# Tuning an antibody against a heme-binding protein

The target is a heme-binding protein from Acidimicrobiia: MNTMNVETLTLEGAKLAADAALSTAEDEGLAVCVAVVNATGNVVLVHRMDNVVEIAFENAIAKALAALTFKRDTGALSDYFQTDKSLGPPMTARHHILAVEGGEPLTTSGGTIVGALGISGAKHAEDVVCSQAAAAAFTAAT

The starting binder is an antibody Fv: VH: QVQLVQSGAEVKKPGASVKVSCKAFGYTFKSYMMHWVRQAPGQGLEWVGWILPKLGVPRYAQKFQGRVTMTRDTSISTAYMELSRLRSDDTAVYYCARENFLRRQTFDSWGQGTMVTVSS VL: DIQMTQSPSSVSASVGDRVTIACQASQYNFGSANWYQQRPGKAPQLLIYAASSLASGVPSRFSGSGSGTDFTLTINSLQPEDFATYYCQQGDLLTATFGGGTKLEIK

Predicted starting complex, target first:
């Protein structure tokens, strides 16, 4: 076969994941920006809550791209880049990624990564509370 | 201070079911992923699954698919694990463990364990 | 799923000794390993996270290192309370896996 199919999330799936993140942010009294990218790295959706710090928009997208690219939550990726410093700065500069807590791959229940989500605007652990909820909700709905 | 308090020991016959509870103290129960891990006598740790209490959505190890159900009651900060169609090799101590938010898949607090004995 | 291979399965040592325990993940996944200590009859306790970070209240005689697939726990100057079983652990996106354990016994 000279071609293959690529499974990717839909706008409906992106909304489901983002809504779980935003509901969590509201429950915790947080202001965040949520970005969802599909399996090919294209932005599908961004939700920017009112009064979130302006850089959160760009950072949420960069965290989503990092999670997609490395197939890993960006907290774990941050730890890895600190261990191998030859990778962190070059990859960040070349690929417009941000290896900081708040990024999660979006995975089907069968284990296929079909996109990624990034959260920025709160403290690192708070961003992860939101991204974890989004990933869990997305997987459960597939 | 984070604390997880589990229900008491159970003795069951093969074919029965058991439901173990884990009550959480000292943190926002609904916001932390809760895992279940078991340990047969003299053996190592075996992951059973997780639940996110806020959403009530679980994930199970493939070995337990179809026999385990994880639920929670957020009004009393309690997670539950039910294992059905018990066999003698399900005899183990069952632990609940809380996942750390900053580092995914890191279990920073554990319950005291619940011994489940399955015997004829 | 990731498999975690832990060695040795047991080690005998004396108070004051230095002990090293190894753990190998079956796949490279940009992750780090966690380490847990389990004393007889007690629940496991988090010892090391992110390969090298000490959990709160853990003595500095414990250290962790490694990356990729190879991880190490080192205990410098063993104390009587350190005789326990040690487990490494790693998760992927959906599941978690423990190593087989290393029982540290008094010589």
């Amino acid at each position: 076969m000279n071609t293959m199919n690529v499974e990717t999330l839909t706008l409906e799936g992106a909304k489901l994941a983002a809504d779980a993140a935003l509901s969590t942010a509201e429950d915790e009294g947080l202001a965040v920006c949520v970005a969802v990218v599909n399996a090919t790295g294209n932005v599908v959706l961004v939700h920017r809550m009112d009064n979130v710090v302006e850089i959160a928009f760009e950072n949420a997208i960069a965290k989503a791209l990092a999670a997609l690219t490395f197939k890993r939550d960006t907290g774990a990726l941050s730890d890895y880049f600190q261990t191998d410093k030859s990778l962190g700065p070059p990859m960040t500069a070349r690929h417009h990624i941000l290896a900081v807590e708040g990024g999660e791959p979006l995975t089907t229940s069968g284990g296929t990564i079909v996109g990624a989500l990034g959260i920025s605007g709160a403290k690192h652990a708070e961003d992860v509370v939101c991204s974890q909820a989004a990933a869990a909700a997305f997987t459960a709905a597939t | 201070q984070v604390q997880l308090v589990q229900s008491g020991a159970e003795v069951k016959k093969p074919g029965a079911s058991v439901k173990v509870s884990c009550k959480a103290f000292g943190y926002t129960f609904k916001s932390y992923m809760m895992h279940w891990v078991r340990q047969a006598p003299g053996q190592g740790l075996e992951w059973v699954g997780w639940i996110l209490p806020k959403l009530g959505v679980p994930r199970y190890a493939q070995k337990f698919q179809g026999r385990v159900t994880m639920t929670r009651d957020t009004s009393i900060s309690t997670a539950y694990m039910e294992l059905s169609r018990l066999r003698s090799d399900d005899t183990a101590v069952y632990y609940c463990a809380r996942e750390n938010f900053l580092r995914r898949q890191t279990f920073d607090s554990w319950g005291q364990g619940t011994m489940v004995t399955v015997s004829s | 799923d990731i498999q975690m291979t832990q060695s040795p399965s047991s080690v005998s040592a004396s108070v004051g000794d230095r002990v090293t325990i190894a753990c190998q993940a079956s796949q490279y996944n940009f992750g780090s390993a966690n380490w847990y200590q389990q004393r007889p009859g007690k629940a496991p306790q988090l010892l090391i996270y992110a390969a090298s970070s000490l959990a709160s209240g853990v003595p500095s005689r414990f250290s962790g290192s490694g990356s990729g697939t190879d991880f190490t726990l080192t205990i410098n100057s063993l104390q009587p309370e350190d005789f326990a079983t040690y487990y490494c652990q790693q998760g992927d996106l959906l599941t978690a896996t423990f190593g087989g354990g290393t029982k540290l016994e008094i010589k």

The site spans several helices and nearby strands and loops. The heavy chain meets an acidic patch at target Asp27 and Glu28, and an alanine-rich helix face running from target Ala125 to Ala140. The light chain covers an aromatic patch around target Phe70 and Tyr80. Numbering is sequential along each chain, with no antibody scheme applied.

All structures and binding outcomes here are computed predictions, and none comes from an assay. Each trial makes one mutation in the template, meaning the best design so far, and is judged against it.

## The aromatic and acidic patches

Trial 1. Is light-chain p.Phe30Arg predicted to favour binding or disfavour it?

Result: It strongly disfavours it, so the template stays. In CDR-L1, light-chain Phe30 rests against target Phe70, Leu77 and Tyr80. With arginine, the antibody cannot be placed reliably, probably because this greasy patch has little to offer a charged side chain.

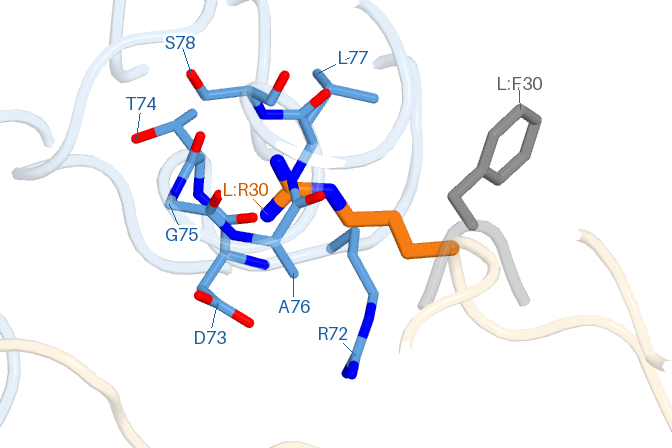
Light-chain p.Phe30Arg is laid onto the template's pose beside target Arg72 to Ser78, with the old side chain gray, the new one orange and the target blue. Throughout, dashed lines are the polar contacts of just the one model drawn; the text goes by what most predictions agree on, which may be fewer bonds.

Trial 2. What is the expected effect of heavy-chain p.Lys54Arg?

Result: It is expected to enhance binding, and joins the template. In CDR-H2, lysine touches target Thr24 and forms a salt bridge with target Asp27. Arginine keeps both contacts and adds packing and a salt bridge with target Glu28, which loses its hydrogen bond to heavy-chain Ser31. The broad guanidinium group seems suited to spanning two neighbouring acids.

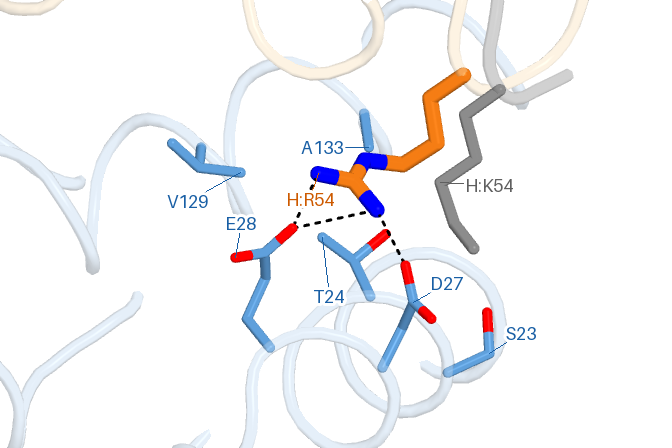
Heavy-chain p.Lys54Arg is shown with target Thr24, Asp27 and Glu28.

Trial 3. Up, down or flat: where does light-chain p.Ser32Leu take predicted binding?

Result: Up, and the mutation is carried forward. Serine at this CDR-L1 position has no steady partner, whereas leucine reaches target Asp79, Tyr80 and Thr83. Target Tyr80 also gains packing from light-chain Ser67 and a hydrogen bond from the backbone of light-chain Gly68, both in the framework. The extra buried surface plausibly outweighs a lost contact between heavy-chain Trp50 and target Ala136.

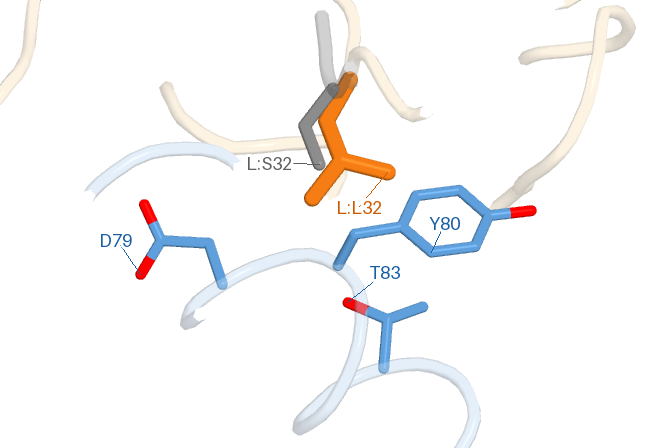
Light-chain p.Ser32Leu is shown with target Asp79, Tyr80 and Thr83.

Trial 4. Is light-chain p.Phe30Tyr predicted to bind better than the template, worse or the same?

Result: About the same, so phenylalanine stays. In the current template it touches target Phe70 and Tyr80, and tyrosine adds target Leu77. The shared aromatic ring appears to do the work, with the hydroxyl merely tolerated.

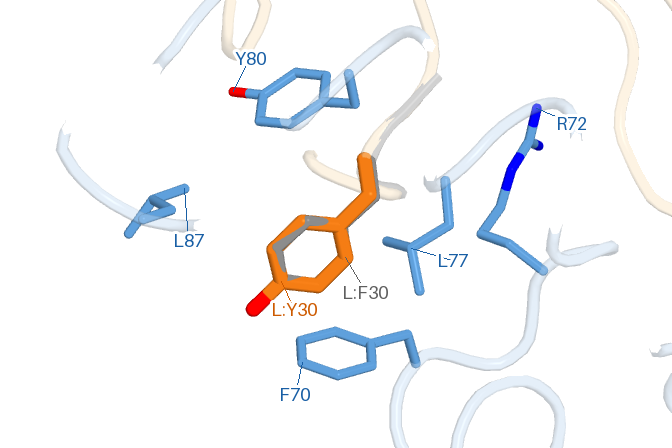
Light-chain p.Phe30Tyr is shown with target Phe70, Leu77 and Tyr80.

Trial 5. What is the expected affinity change for light-chain p.Gly31Ala?

Result: None to speak of, and glycine remains. This CDR-L1 glycine only grazes target Arg72 and Tyr80, while alanine settles against that arginine. Heavy-chain Trp50 regains target Ala136 and light-chain Leu94 reaches target Thr139, but heavy-chain Lys30 loses its salt bridge to target Asp27. The gains and the loss may cancel.

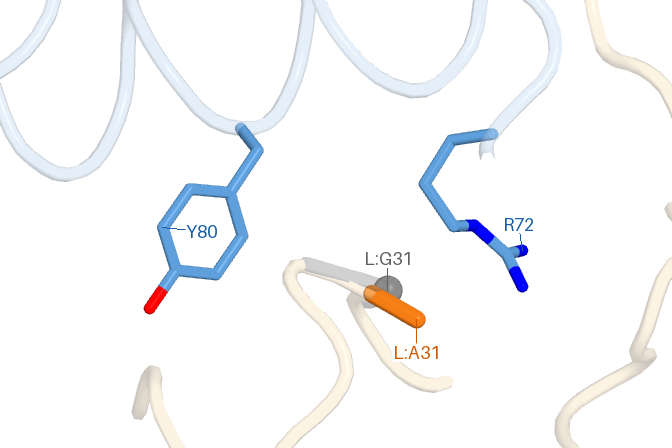
Light-chain p.Gly31Ala is shown with target Arg72 and Tyr80.

Trial 6. On the current template, does light-chain p.Phe30Arg raise, lower or preserve modelled binding?

Result: It lowers it sharply and is dropped. Phenylalanine's contacts with target Phe70 and Tyr80 give way to a complex with no dependable arrangement. The mutations adopted since the first trial apparently cannot make up for trading this ring for a charge.

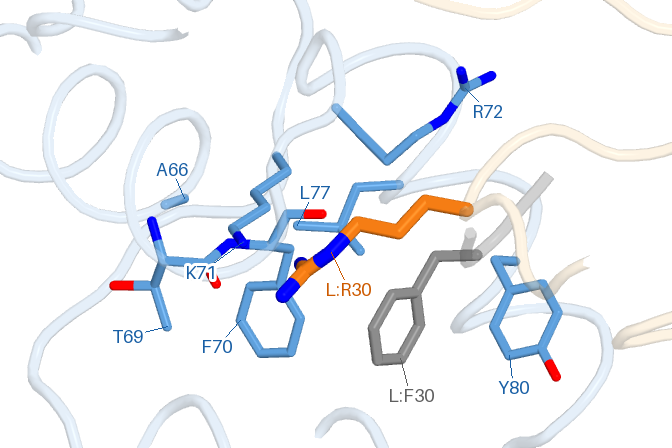
Light-chain p.Phe30Arg is laid onto the template's pose near target Phe70, Arg72, Leu77 and Tyr80.

## CDR-H1 and CDR-H2

Trial 7. Does heavy-chain p.Lys30Glu favour or disfavour predicted binding?

Result: It disfavours it, and lysine is kept. This CDR-H1 lysine pairs with target Asp27, while glutamate finds no lasting partner. Heavy-chain Arg54 also loses its salt bridge to target Asp27 and its packing against target Glu28. Repulsion from the acidic patch is a likely cause.

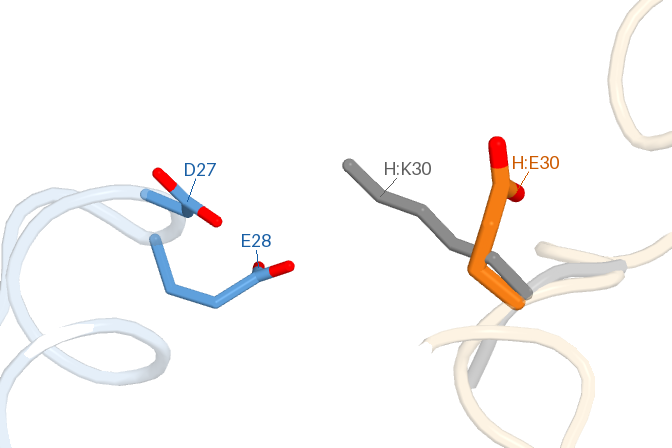
Heavy-chain p.Lys30Glu is shown with target Asp27 and Glu28.

Trial 8. What effect should we expect from heavy-chain p.Leu52Lys?

Result: It is expected to diminish binding greatly, so the template is unchanged. This CDR-H2 leucine lies against target Ala133, and the lysine variant yields no trustworthy binding geometry. Burying a charge against an alanine-rich surface, with nothing to replace the surrounding water, is probably too costly.

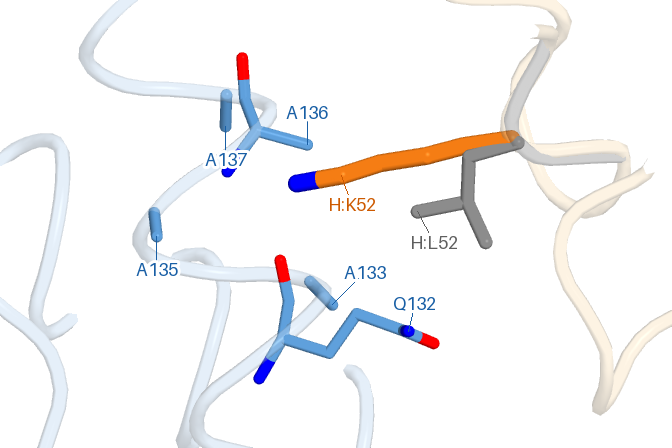
Heavy-chain p.Leu52Lys is laid onto the template's pose near target Gln132, Ala133 and Ala136.

Trial 9. Is computed binding up, down or flat with heavy-chain p.Met33Phe?

Result: Flat, and methionine stays. Both side chains reach from CDR-H1 to lean on target Gln132. The ring finds no additional partner, which suggests that either large nonpolar residue can serve.

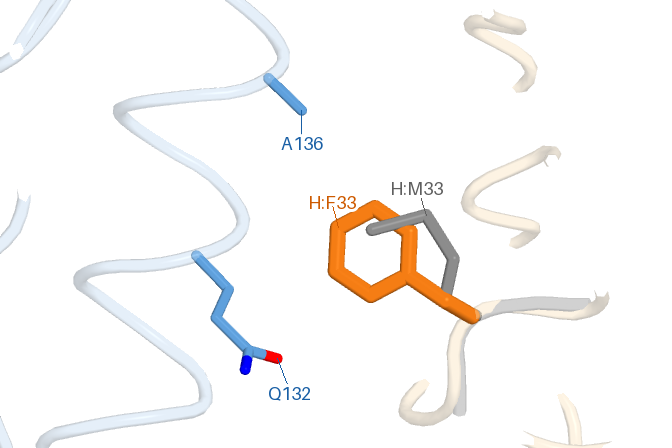
Heavy-chain p.Met33Phe is shown with target Gln132 and Ala136.

Trial 10. Is predicted binding better, worse or the same with heavy-chain p.Leu52Val?

Result: Worse, so leucine remains. Valine touches target Ala136 instead of Ala133, and heavy-chain Val57 loses its own contact with target Ala136. Being nonpolar seems insufficient here: valine is shorter and branches closer to the backbone, so it may lack the necessary reach.

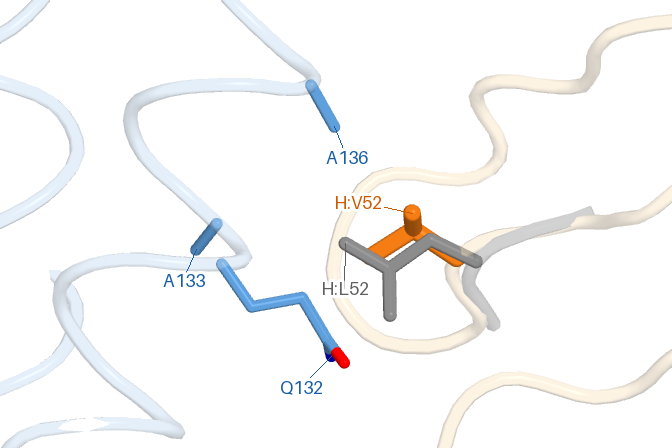
Heavy-chain p.Leu52Val is shown with target Gln132, Ala133 and Ala136.

Trial 11. What affinity change is expected from heavy-chain p.Arg54Lys?

Result: A decrease, and arginine is retained. Lysine still touches target Thr24 and forms a salt bridge with target Glu28, but gives up packing against that residue and the bridge to target Asp27. As in trial 2, lysine pairs with one acid where arginine pairs with two, which may explain the gap.

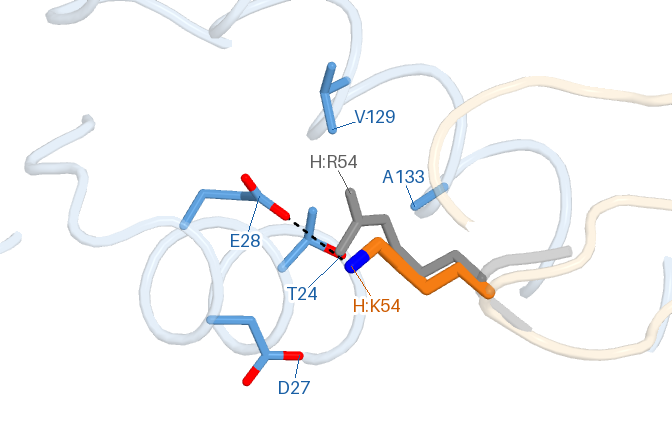
Heavy-chain p.Arg54Lys is shown with target Thr24, Asp27 and Glu28.

Trial 12. Is heavy-chain p.Arg54Pro predicted to raise, lower or preserve binding?

Result: It lowers it by a wide margin and is set aside. Proline keeps none of arginine's contacts with target Thr24, Asp27 and Glu28, and the bridge from heavy-chain Lys30 to target Asp27 goes too. Besides removing the charge, proline restricts the backbone and may reshape the loop.

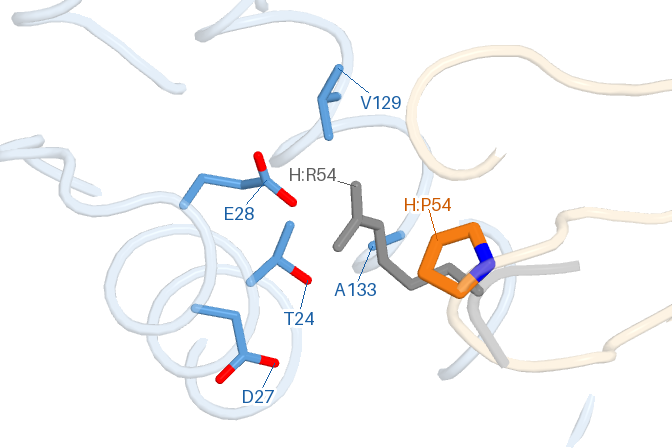
Heavy-chain p.Arg54Pro is shown with target Thr24, Asp27 and Glu28.

## CDR-L1 beside target Arg72

Trial 13. Does light-chain p.Gly31Met favour modelled binding or disfavour it?

Result: Neither, it seems, so glycine stays. Methionine rests on target Arg72, where glycine only brushes that residue and target Tyr80. As with alanine, closer contact with this arginine appears to be worth little.

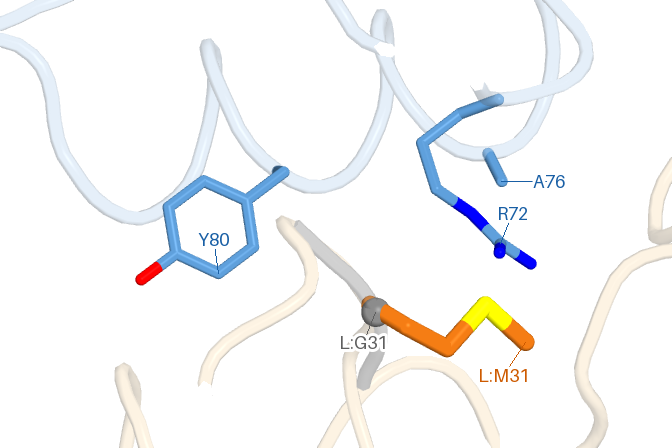
Light-chain p.Gly31Met is shown with target Arg72, Ala76 and Tyr80.

## Along the alanine-rich helix

Trial 14. What is heavy-chain p.Leu55Ile expected to do to binding?

Result: It is expected to have little effect, and is not adopted. In CDR-H2, leucine covers target Ala133 and Ala137, while isoleucine covers target Ala136 and Ala137. Heavy-chain Trp50 also regains target Ala136. The two isomers probably offer the helix a similar amount of nonpolar surface.

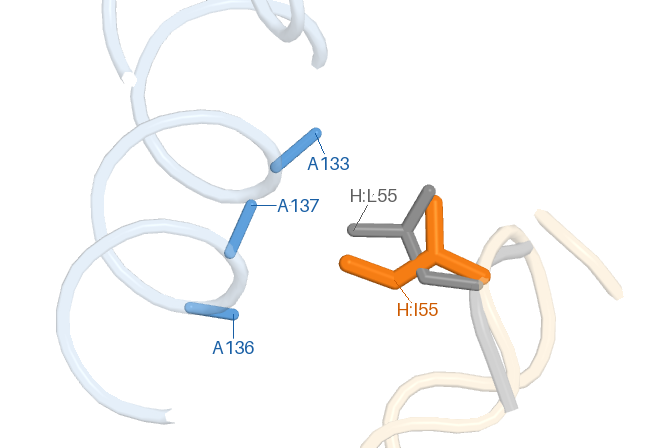
Heavy-chain p.Leu55Ile is shown with target Ala133, Ala136 and Ala137.

Trial 15. Up, down or flat: how does predicted binding respond to heavy-chain p.Phe101Leu?

Result: Up, and this variant becomes the template. Both residues at this CDR-H3 position sit against target Ala125, Val128 and Val129, so the contacts alone do not explain the gain. A smaller, branched side chain may fit the helix more comfortably than a flat ring.

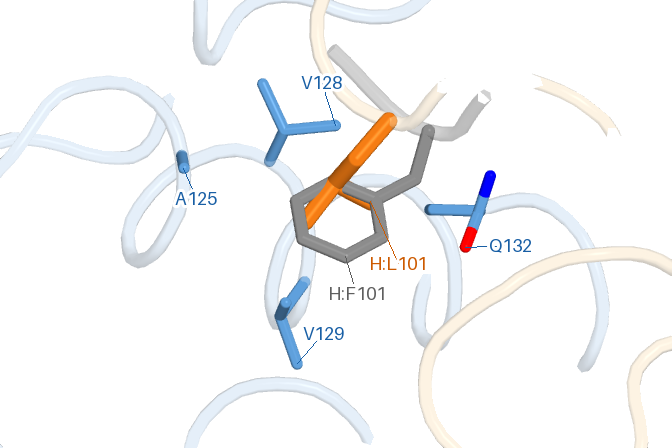
Heavy-chain p.Phe101Leu is shown with target Ala125, Val128 and Val129.

Trial 16. Against this template, is heavy-chain p.Met33Phe better, worse or the same for computed binding?

Result: About the same, so methionine again remains. Either residue contacts target Gln132, although with phenylalanine, heavy-chain Leu52 no longer does. That loss appears to cost little.

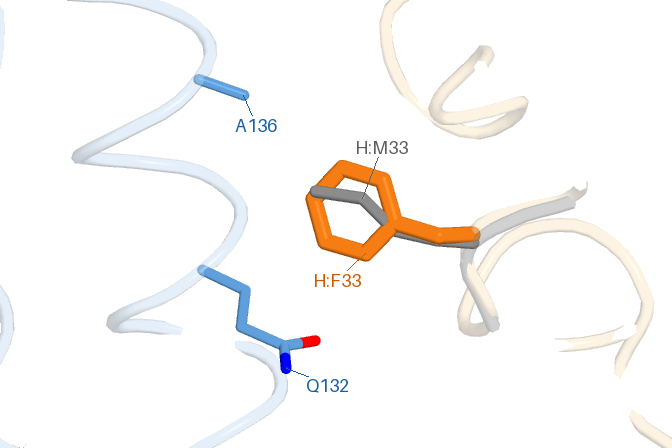
Heavy-chain p.Met33Phe is shown beside target Gln132 and Ala136.

## The whole interface

The best design overall carries heavy-chain p.Lys54Arg and p.Phe101Leu with light-chain p.Ser32Leu. It is predicted to bind far better than the start, and its interface is modelled with confidence.

Its sequence is: VH: QVQLVQSGAEVKKPGASVKVSCKAFGYTFKSYMMHWVRQAPGQGLEWVGWILPRLGVPRYAQKFQGRVTMTRDTSISTAYMELSRLRSDDTAVYYCARENLLRRQTFDSWGQGTMVTVSS VL: DIQMTQSPSSVSASVGDRVTIACQASQYNFGLANWYQQRPGKAPQLLIYAASSLASGVPSRFSGSGSGTDFTLTINSLQPEDFATYYCQQGDLLTATFGGGTKLEIK

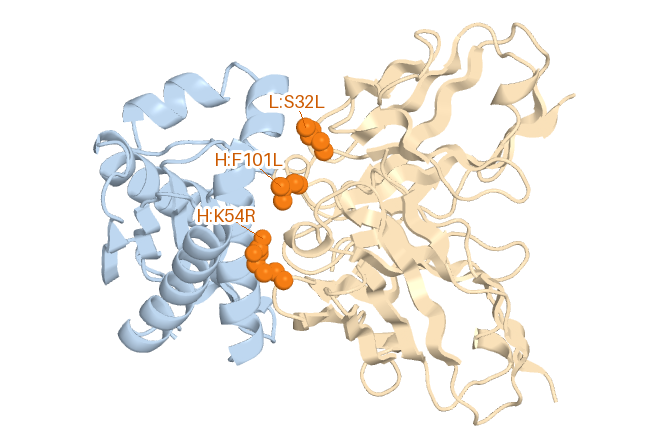
The final complex has the target in pale blue, the antibody in pale orange and the side chains that differ from the start as orange spheres.

At the aromatic patch, the predictions favour phenylalanine or tyrosine at light-chain position 30 and leucine over serine at light-chain position 32, both against target Tyr80. Along the helix, they favour leucine at heavy-chain positions 52 and 101. Heavy-chain positions 33 and 55 and light-chain position 31 accept the nonpolar alternatives tried, without benefit.

At the acidic patch, they favour positive charge: arginine at heavy-chain position 54 and lysine over glutamate at heavy-chain position 30. Of the salt bridges these two make, however, only the arginine's link to target Glu28 appears in the final model. Heavy-chain Arg103 and Arg104 pair with target Asp79 and Glu104 respectively, though no trial tests them.

The changes to avoid are a charge at light-chain position 30 or heavy-chain position 52, a shorter side chain at the latter, an acid at heavy-chain position 30 and proline at heavy-chain position 54. Overall, the predictions favour well-fitted nonpolar side chains on the aromatic patch and the helix, with arginine reaching the acids alongside.